Client: I have a 63-residue minibinder and its target, an NAD(P)-dependent oxidoreductase from Cytobacillus.

Target sequence: MKQAVVIDGYSFVGFATCKGLLEEGTEVLLLNSLKADDALEKQLSVGRNANLTEVDIDSLNTLLEDEATVFIDGYSLYIKDINMERFLVPILDKISFEKRKCVITLPIQWLYTGHSKKWVQKTFSHAHIYYLPTVYGPFQPEEMLFQQKLMHNNHNKSVSEKEWRADAVYIDEAITCLLHDFLSNNKSGEKIISSGIENHWQQCVDYLQINLGSHTVKEDNSLRDEPQTIHINNHLSVEKALSQQKRHVDILP

Starting design: HSFFGGETEEEKEEQAKEYLEFYEEKHAEMTSPEEKEKLKKLIERLLEAMGGMSEALEILRRH

Co-folded model of the target and the binder:
Amino acid sequence: MKQAVVIDGYSFVGFATCKGLLEEGTEVLLLNSLKADDALEKQLSVGRNANLTEVDIDSLNTLLEDEATVFIDGYSLYIKDINMERFLVPILDKISFEKRKCVITLPIQWLYTGHSKKWVQKTFSHAHIYYLPTVYGPFQPEEMLFQQKLMHNNHNKSVSEKEWRADAVYIDEAITCLLHDFLSNNKSGEKIISSGIENHWQQCVDYLQINLGSHTVKEDNSLRDEPQTIHINNHLSVEKALSQQKRHVDILP
Amino acid sequence: HSFFGGETEEEKEEQAKEYLEFYEEKHAEMTSPEEKEKLKKLIERLLEAMGGMSEALEILRRH
């Protein structure tokens, strides 16, 4: 892959996607239209990279090559309560992605909770869609339970609907898995990225000593026509993964 | 490259130089005093976390 654009590249999953693409030697056009609060910290973590160019909508249209791959971080939009159509329409009014490969991350909740995918499916009819369970790791949004615990924030709220209690994936491992699958397989379609670890979300909760306080309700993840599941290989232990996230929180509060 | 610097004193000194260069470049681009102060505090925390970077911290704190 010669060039990619990441929309938006300073979101949680979007930034990890940028880093993974840079490790593959891809030229990355990073769109920062959301003006992420932690963009400065993310810039520091990448450092100077000749393959990374930050763009706005106007400069993106000038720099985007015909064969570029488009990555869209819909997972992070969901976490931030940002409507995907409303976010993307101004970009699509200025830039056509019709003939380009498109990779979209979405929350796994969209498979099970009656979310309408009609606009996404119509707009990106040949997209590679990857559904993500709870994603954790460095730069995890403060809306998420593990991040809240590590930041010592008050937790008198119930567990958010944004949590997927049946599974969790470490951000670097999830992106490595996603990119490996996309680069190895040229067929568009929908796939679920899984840790492959039974009750992994609960393992993280237990390690962090989070008191849920109420009866735990298991997620109903049964579908008649479920997308293919891809399992992550080469896991960090829960201890190592969450310790990396804790170190990040302690240094970059 | 490690986000928090390397294992050797040489690697740490190189990382500290990179942080100070980043500071100078971004500071020159910024117009908001609040953003400039956020940048300074961020670089200061990173240098403190590396340990033994008192010279780099002194340079930063003069700004």

How does the design sit?

Consultant: The structures and outcomes I describe all come from computation, with no measurement behind them. The binder's first helix (Tyr19, Phe22) and second helix (Leu39, Leu42, Ile43) gather around target Leu40 and Leu44. Binder Glu21 and Glu25 form salt bridges with target Arg48. The binder's N-terminal loop and the later part of its second helix meet the target's C-terminal stretch, from Arg247 to Pro253. Each variant is compared with the reference, meaning the best design so far.

Client: Is the p.Tyr19Trp variant a better binder than the reference?

Consultant: No, they are predicted to be on par, so Tyr19 stays. Either ring lies against target Leu44 from the first helix. Elsewhere, binder Phe3 leaves Leu44 and binder Lys38 loses a hydrogen bond to the backbone of target Asp37, at no evident net cost.

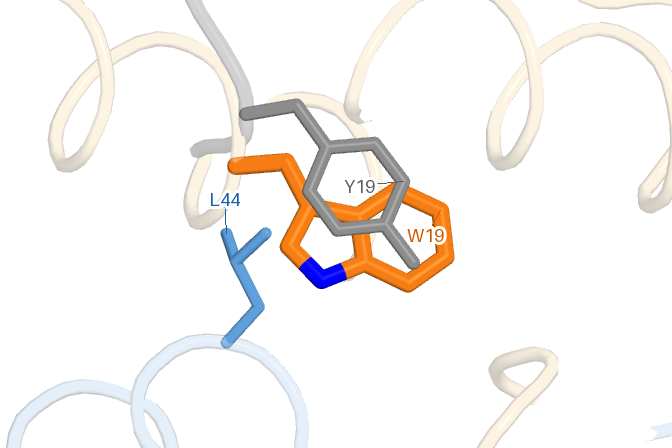
Binder p.Tyr19Trp beside target Leu44, with the old side chain gray, the new one orange and target residues blue. Each close-up shows one of several predicted models, with close polar atoms joined by dashes; the discussion ignores those that don't recur across predictions.

Client: Does p.Phe4Leu make it a weaker binder?

Consultant: No, predicted binding is essentially unchanged, and the reference stands. In the N-terminal loop, Phe4 rests against target Arg247 and Ile251. The smaller leucine keeps only Ile251, and binder Phe3 slips off target Leu44, so those lost contacts seem dispensable here.

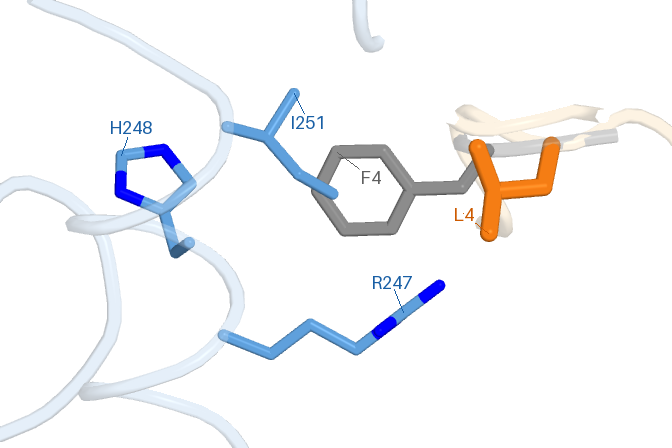
Binder p.Phe4Leu with target Arg247, His248 and Ile251.

Client: Tell me whether p.Phe4Tyr affects binding.

Consultant: It doesn't appear to in the predictions, so Phe4 remains. Tyrosine meets target Arg247 and Ile251 just as phenylalanine does, and its added hydroxyl finds no hydrogen-bonding partner on the target.

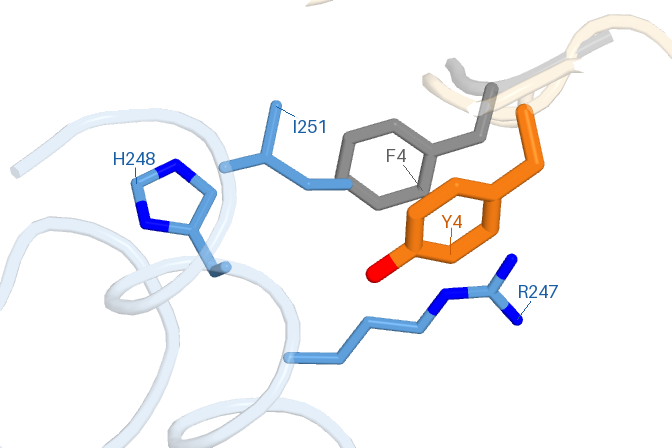
Binder p.Phe4Tyr with target Arg247, His248 and Ile251.

Client: How does the p.Arg45Tyr variant fare?

Consultant: It is predicted to fare worse and is set aside. Arg45, in the second helix, leans on target Pro253. With tyrosine, the complex cannot be placed reliably, so I can't describe new contacts. Perhaps a rigid, uncharged ring suits this spot less than a flexible, positive side chain.

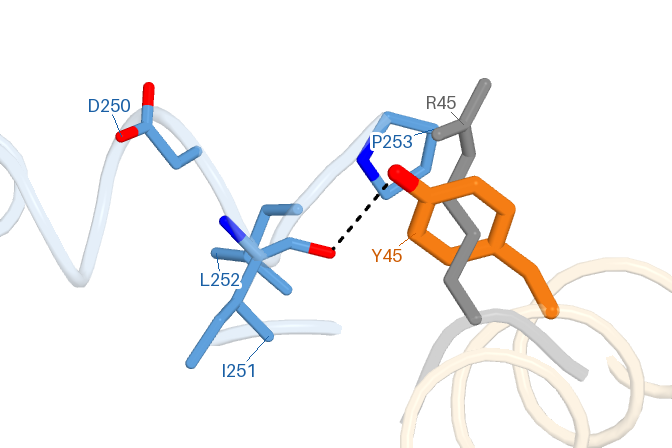
Binder p.Arg45Tyr with target Asp250, Ile251, Leu252 and Pro253.

Client: If we introduce p.Lys26Arg, should we expect an improvement?

Consultant: No, expect no meaningful change, and Lys26 stays. Both long, positive side chains reach from the first helix to hydrogen-bond with target Gln43. Binder Met30 loses touch with target Leu40, and binder Lys38 with the Asp37 backbone, without shifting the outcome.

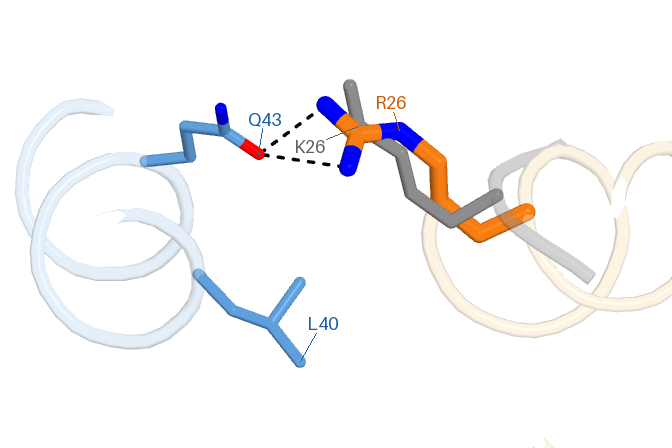
Binder p.Lys26Arg with target Leu40 and Gln43.

Client: Does p.Glu7Met compromise binding?

Consultant: No, it is a predicted improvement and becomes the reference. Neither side chain at this loop position makes lasting contact with the target, so the reason is unclear. Trading a negative charge for a hydrophobic group may reshape the loop: binder Phe3 moves from target Leu44 and Ser45 to Ile251, which binder Phe4 releases. Binder Leu46 also reaches Leu44.

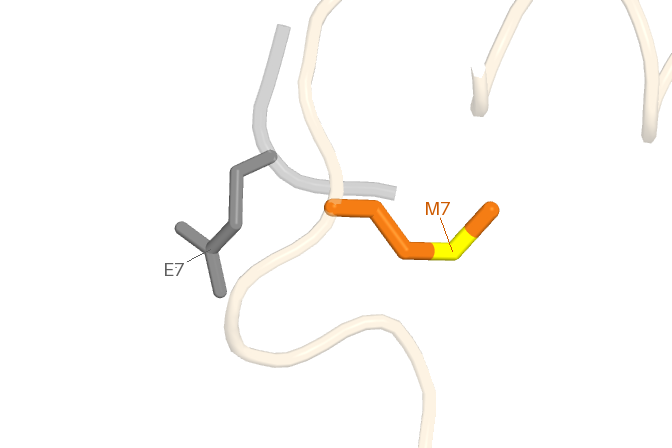
Binder p.Glu7Met, with no target residue near enough to draw.

Client: With Met7 in place, is the p.Ser2Phe variant the better binder?

Consultant: Yes, it is predicted to be, and it takes over as the reference. Ser2, in the N-terminal loop, has no persistent partner, whereas phenylalanine settles among target Leu44, Ser45, His248 and Leu252. Binder His1 now touches target Pro138 and hydrogen-bonds with Asp172, while binder Phe3 gives up Ile251 and binder Leu46 gives up Leu252. The ring probably helps by covering hydrophobic surface between the target's two stretches and anchoring the loop.

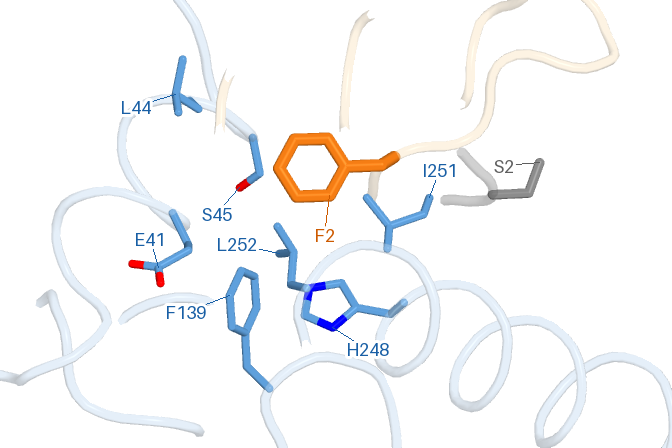
Binder p.Ser2Phe, the old binder overlaid on the new pose, with target residues including Leu44, Ser45, His248 and Leu252.

Client: Does p.Glu21Arg weaken binding?

Consultant: No, modelled binding is about the same, and Glu21 is retained. The salt bridge from the first helix to target Arg48 gives way to an arginine touching Arg48, like charge beside like. Binder Lys26 regains a hydrogen bond to target Gln43 that the reference lacks. The salt bridge seems to contribute little, perhaps because water screens the charges.

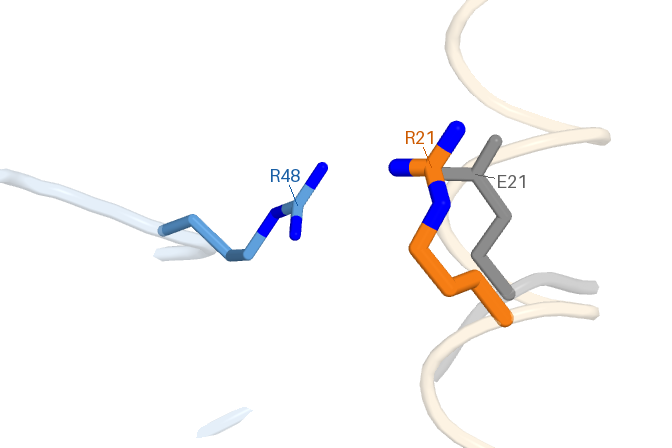
Binder p.Glu21Arg beside target Arg48.

Client: Does p.Leu46Met have any effect on binding?

Consultant: It seems to: predicted binding weakens, so Leu46 stays. Both residues touch target Leu44 from the second helix. Binder Lys26 picks up Gln43, but binder His1 loses target Pro138 and Asp172. Branched leucine may support the arrangement of the N-terminal loop better than the longer, more flexible methionine.

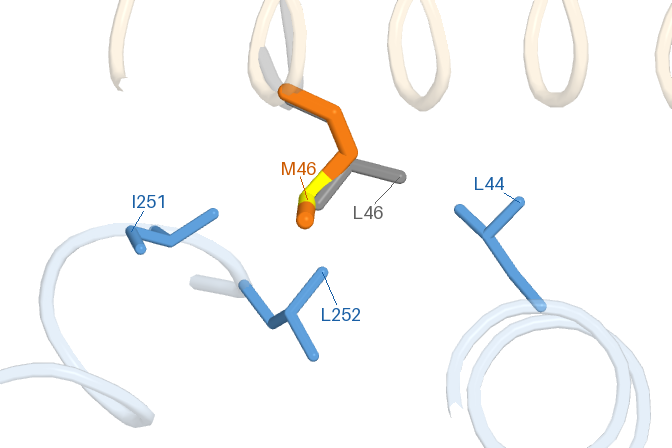
Binder p.Leu46Met with target Leu44, Ile251 and Leu252.

Client: How does p.Phe4Tyr fare against the present reference?

Consultant: It is predicted to fare far worse and is dropped. Neither ring now holds a steady contact with the target, yet binder His1 loses target Pro138 and Asp172, and binder Phe3 moves onto His248 and Ile251. The hydroxyl may upset the loop's new arrangement, though the contacts don't show how. A substitution that is neutral in the starting design can be costly once its neighbors change.

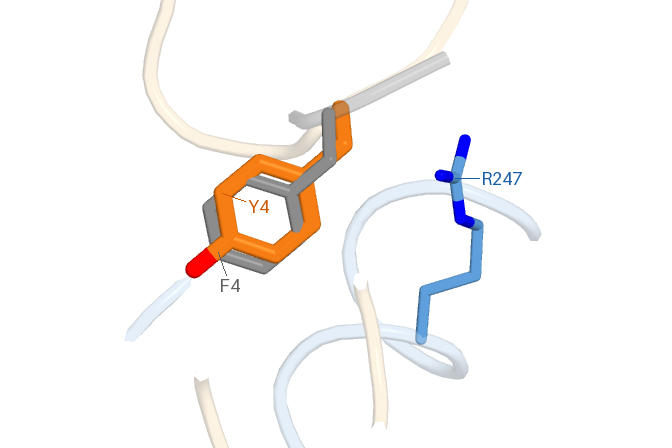
Binder p.Phe4Tyr near target Arg247.

Client: Should we expect p.Met30His to improve the binder?

Consultant: No, expect a decline; we keep Met30. From the loop after the first helix, methionine only grazes target Leu40, and the more polar histidine makes no regular contact. Binder Arg45 gains a hydrogen bond to the backbone of target Asp250. Losing so slight a hydrophobic contact explains the decline poorly.

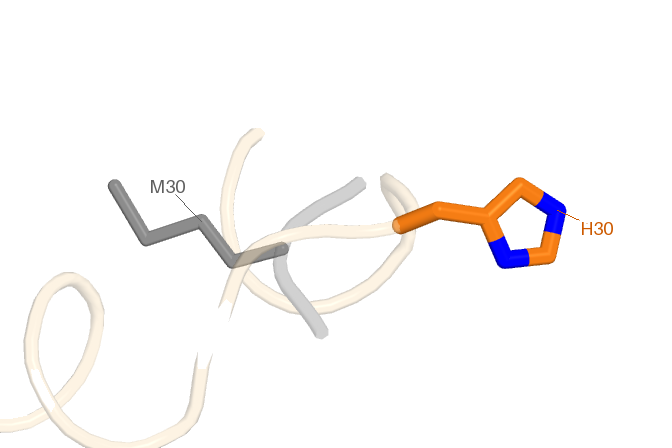
Binder p.Met30His, the old binder overlaid on the new pose, with no target residue close enough to show.

Client: Does p.Arg45Phe compromise binding relative to the reference?

Consultant: Yes, severely in the predictions, so Arg45 stays. Arginine lies against target Pro253, while with phenylalanine no dependable bound arrangement emerges. As tyrosine also does poorly, I infer that this site favors arginine's flexibility, charge or hydrogen bonding over an aromatic ring.

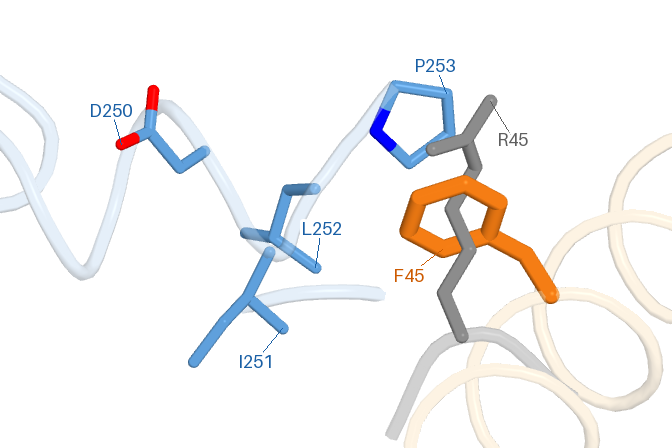
Binder p.Arg45Phe with target Asp250, Ile251, Leu252 and Pro253.

Client: In the current background, is the p.Tyr19Trp variant a better binder?

Consultant: No, it is predicted to be poorer and is not adopted. Tryptophan keeps tyrosine's contact with target Leu44 and adds a hydrogen bond to its backbone. Binder Arg45 gains target Ile251, but binder Leu42 loses Leu40. The bulkier ring, tolerated in the starting design, may be harder to accommodate with binder Phe2 also against Leu44.

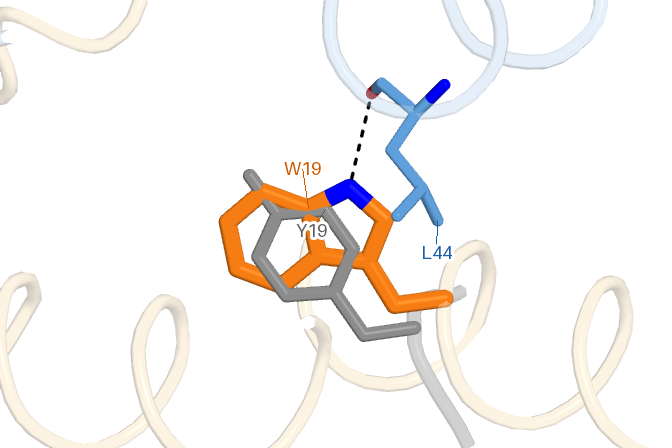
Binder p.Tyr19Trp beside target Leu44.

Client: Does p.Lys38Tyr make this a weaker binder?

Consultant: No, a stronger one by prediction, and it becomes the reference. Lys38, in the second helix, only brushes target Asp37 and Glu41. Tyrosine lies against Leu40, Glu41 and Pro253 and hydrogen-bonds with Glu41. A broad ring with a polar tip plausibly suits this mixed surface. Binder Leu42 also shifts from target Leu252 to Pro253, while binder Lys26 and Arg45 gain hydrogen bonds to Gln43 and the Asp250 backbone, respectively.

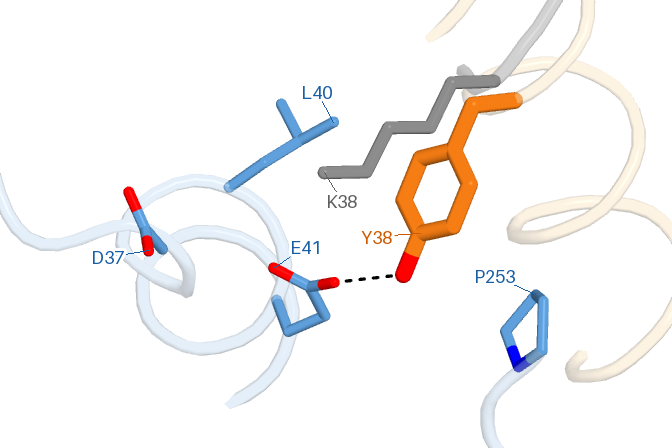
Binder p.Lys38Tyr with target Asp37, Leu40, Glu41 and Pro253.

Client: Tell me whether p.Phe2Leu affects binding.

Consultant: It seems to: modelled binding weakens, so Phe2 remains. Leucine still touches target Ser45, His248 and Leu252 but no longer reaches Leu44. With serine also poorer here, the site appears to need a hydrophobic side chain large enough to span it.

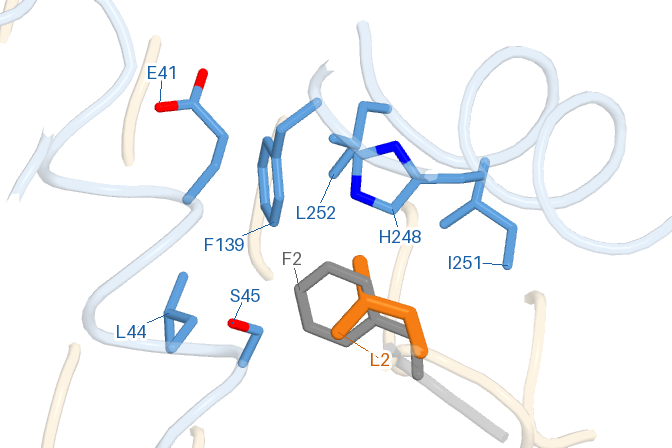
Binder p.Phe2Leu with target residues including Leu44, Ser45, His248 and Leu252.

Client: Briefly, how does the p.Glu21Gln variant fare?

Consultant: About equally, according to the predictions, and the reference is unchanged. Neutral glutamine gives up the salt bridge and just skims target Arg48. Negative, neutral and positive side chains all perform similarly here, suggesting that charge matters little at this position.

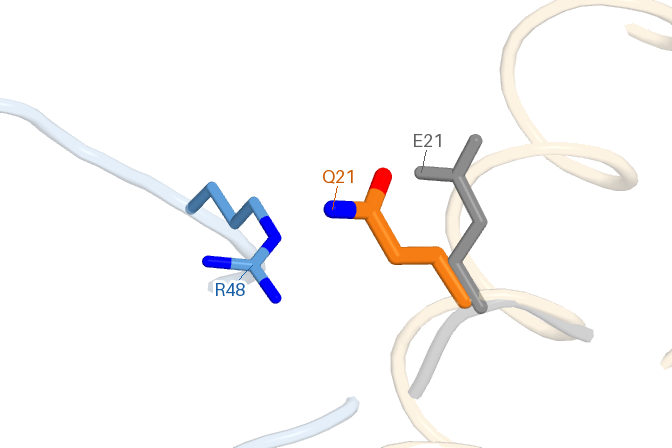
Binder p.Glu21Gln beside target Arg48.

Client: If we introduce p.Glu29Gln, should the binder improve?

Consultant: No, expect no real change, so Glu29 stays. This position ends the first helix, and neither residue engages the target consistently. Removing the charge presumably leaves the interface undisturbed.

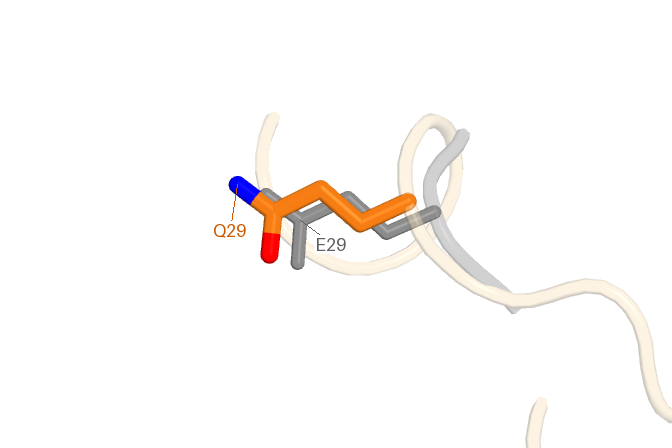
Binder p.Glu29Gln, with no target residue within drawing range.

Client: Does p.His27Arg compromise binding?

Consultant: No, it is predicted to match the reference, which keeps His27. Neither side chain at this first-helix position has a stable target partner, so arginine's extra length and charge seem to go unused.

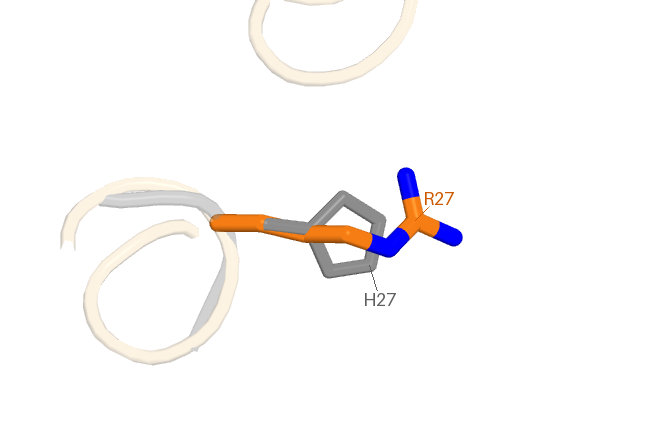
Binder p.His27Arg, with no target residue near enough to draw.

Client: Which design is best overall?

Consultant: The one carrying p.Glu7Met, p.Ser2Phe and p.Lys38Tyr. It is predicted to bind far better than the start, with a confidently modelled interface, though whether it really binds is unknown.

Its sequence: HFFFGGMTEEEKEEQAKEYLEFYEEKHAEMTSPEEKEYLKKLIERLLEAMGGMSEALEILRRH

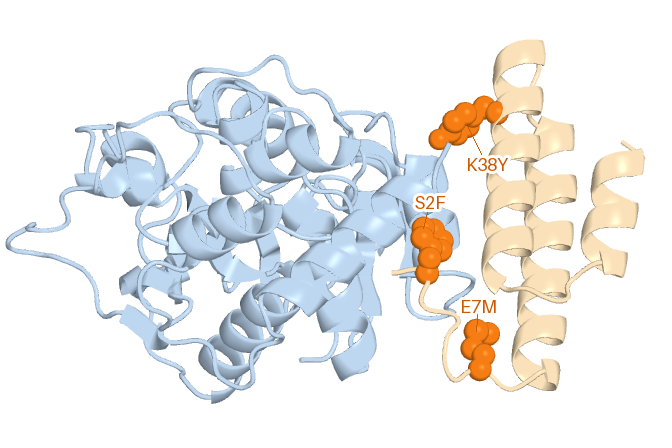
The whole final complex, with the target pale blue, the binder pale orange and side chains that differ from the start as orange spheres.

Client: What does this target want from a binder?

Consultant: The predictions favor hydrophobic cover over target Leu40 and Leu44, supplied by binder Tyr19, Phe22, Leu39, Leu42, Ile43 and Leu46. Of these, only positions 19 and 46 are varied here, and tyrosine and leucine are the safer choices.

They also favor aromatic rings that link that helix to the target's C-terminal stretch: a large hydrophobic one at binder position 2, spanning Leu44 to His248 and Leu252, and a tyrosine at 38, covering Leu40 and Pro253 while hydrogen-bonding with Glu41. Position 45 is best left as arginine, which hydrogen-bonds to the target backbone at Asp250 and Ile251. Methionine is preferred to glutamate at 7, apparently indirectly, and binder His1 resting on target Pro138 and Asp172 accompanies the best designs. The substitutions tried at binder positions 21, 26, 27 and 29 make little predicted difference.

The predictions argue against aromatic rings at 45, a smaller side chain at 2, methionine at 46 and histidine at 30. With Phe2 and Met7 present, they also disfavor tryptophan at 19 and, especially, tyrosine at 4.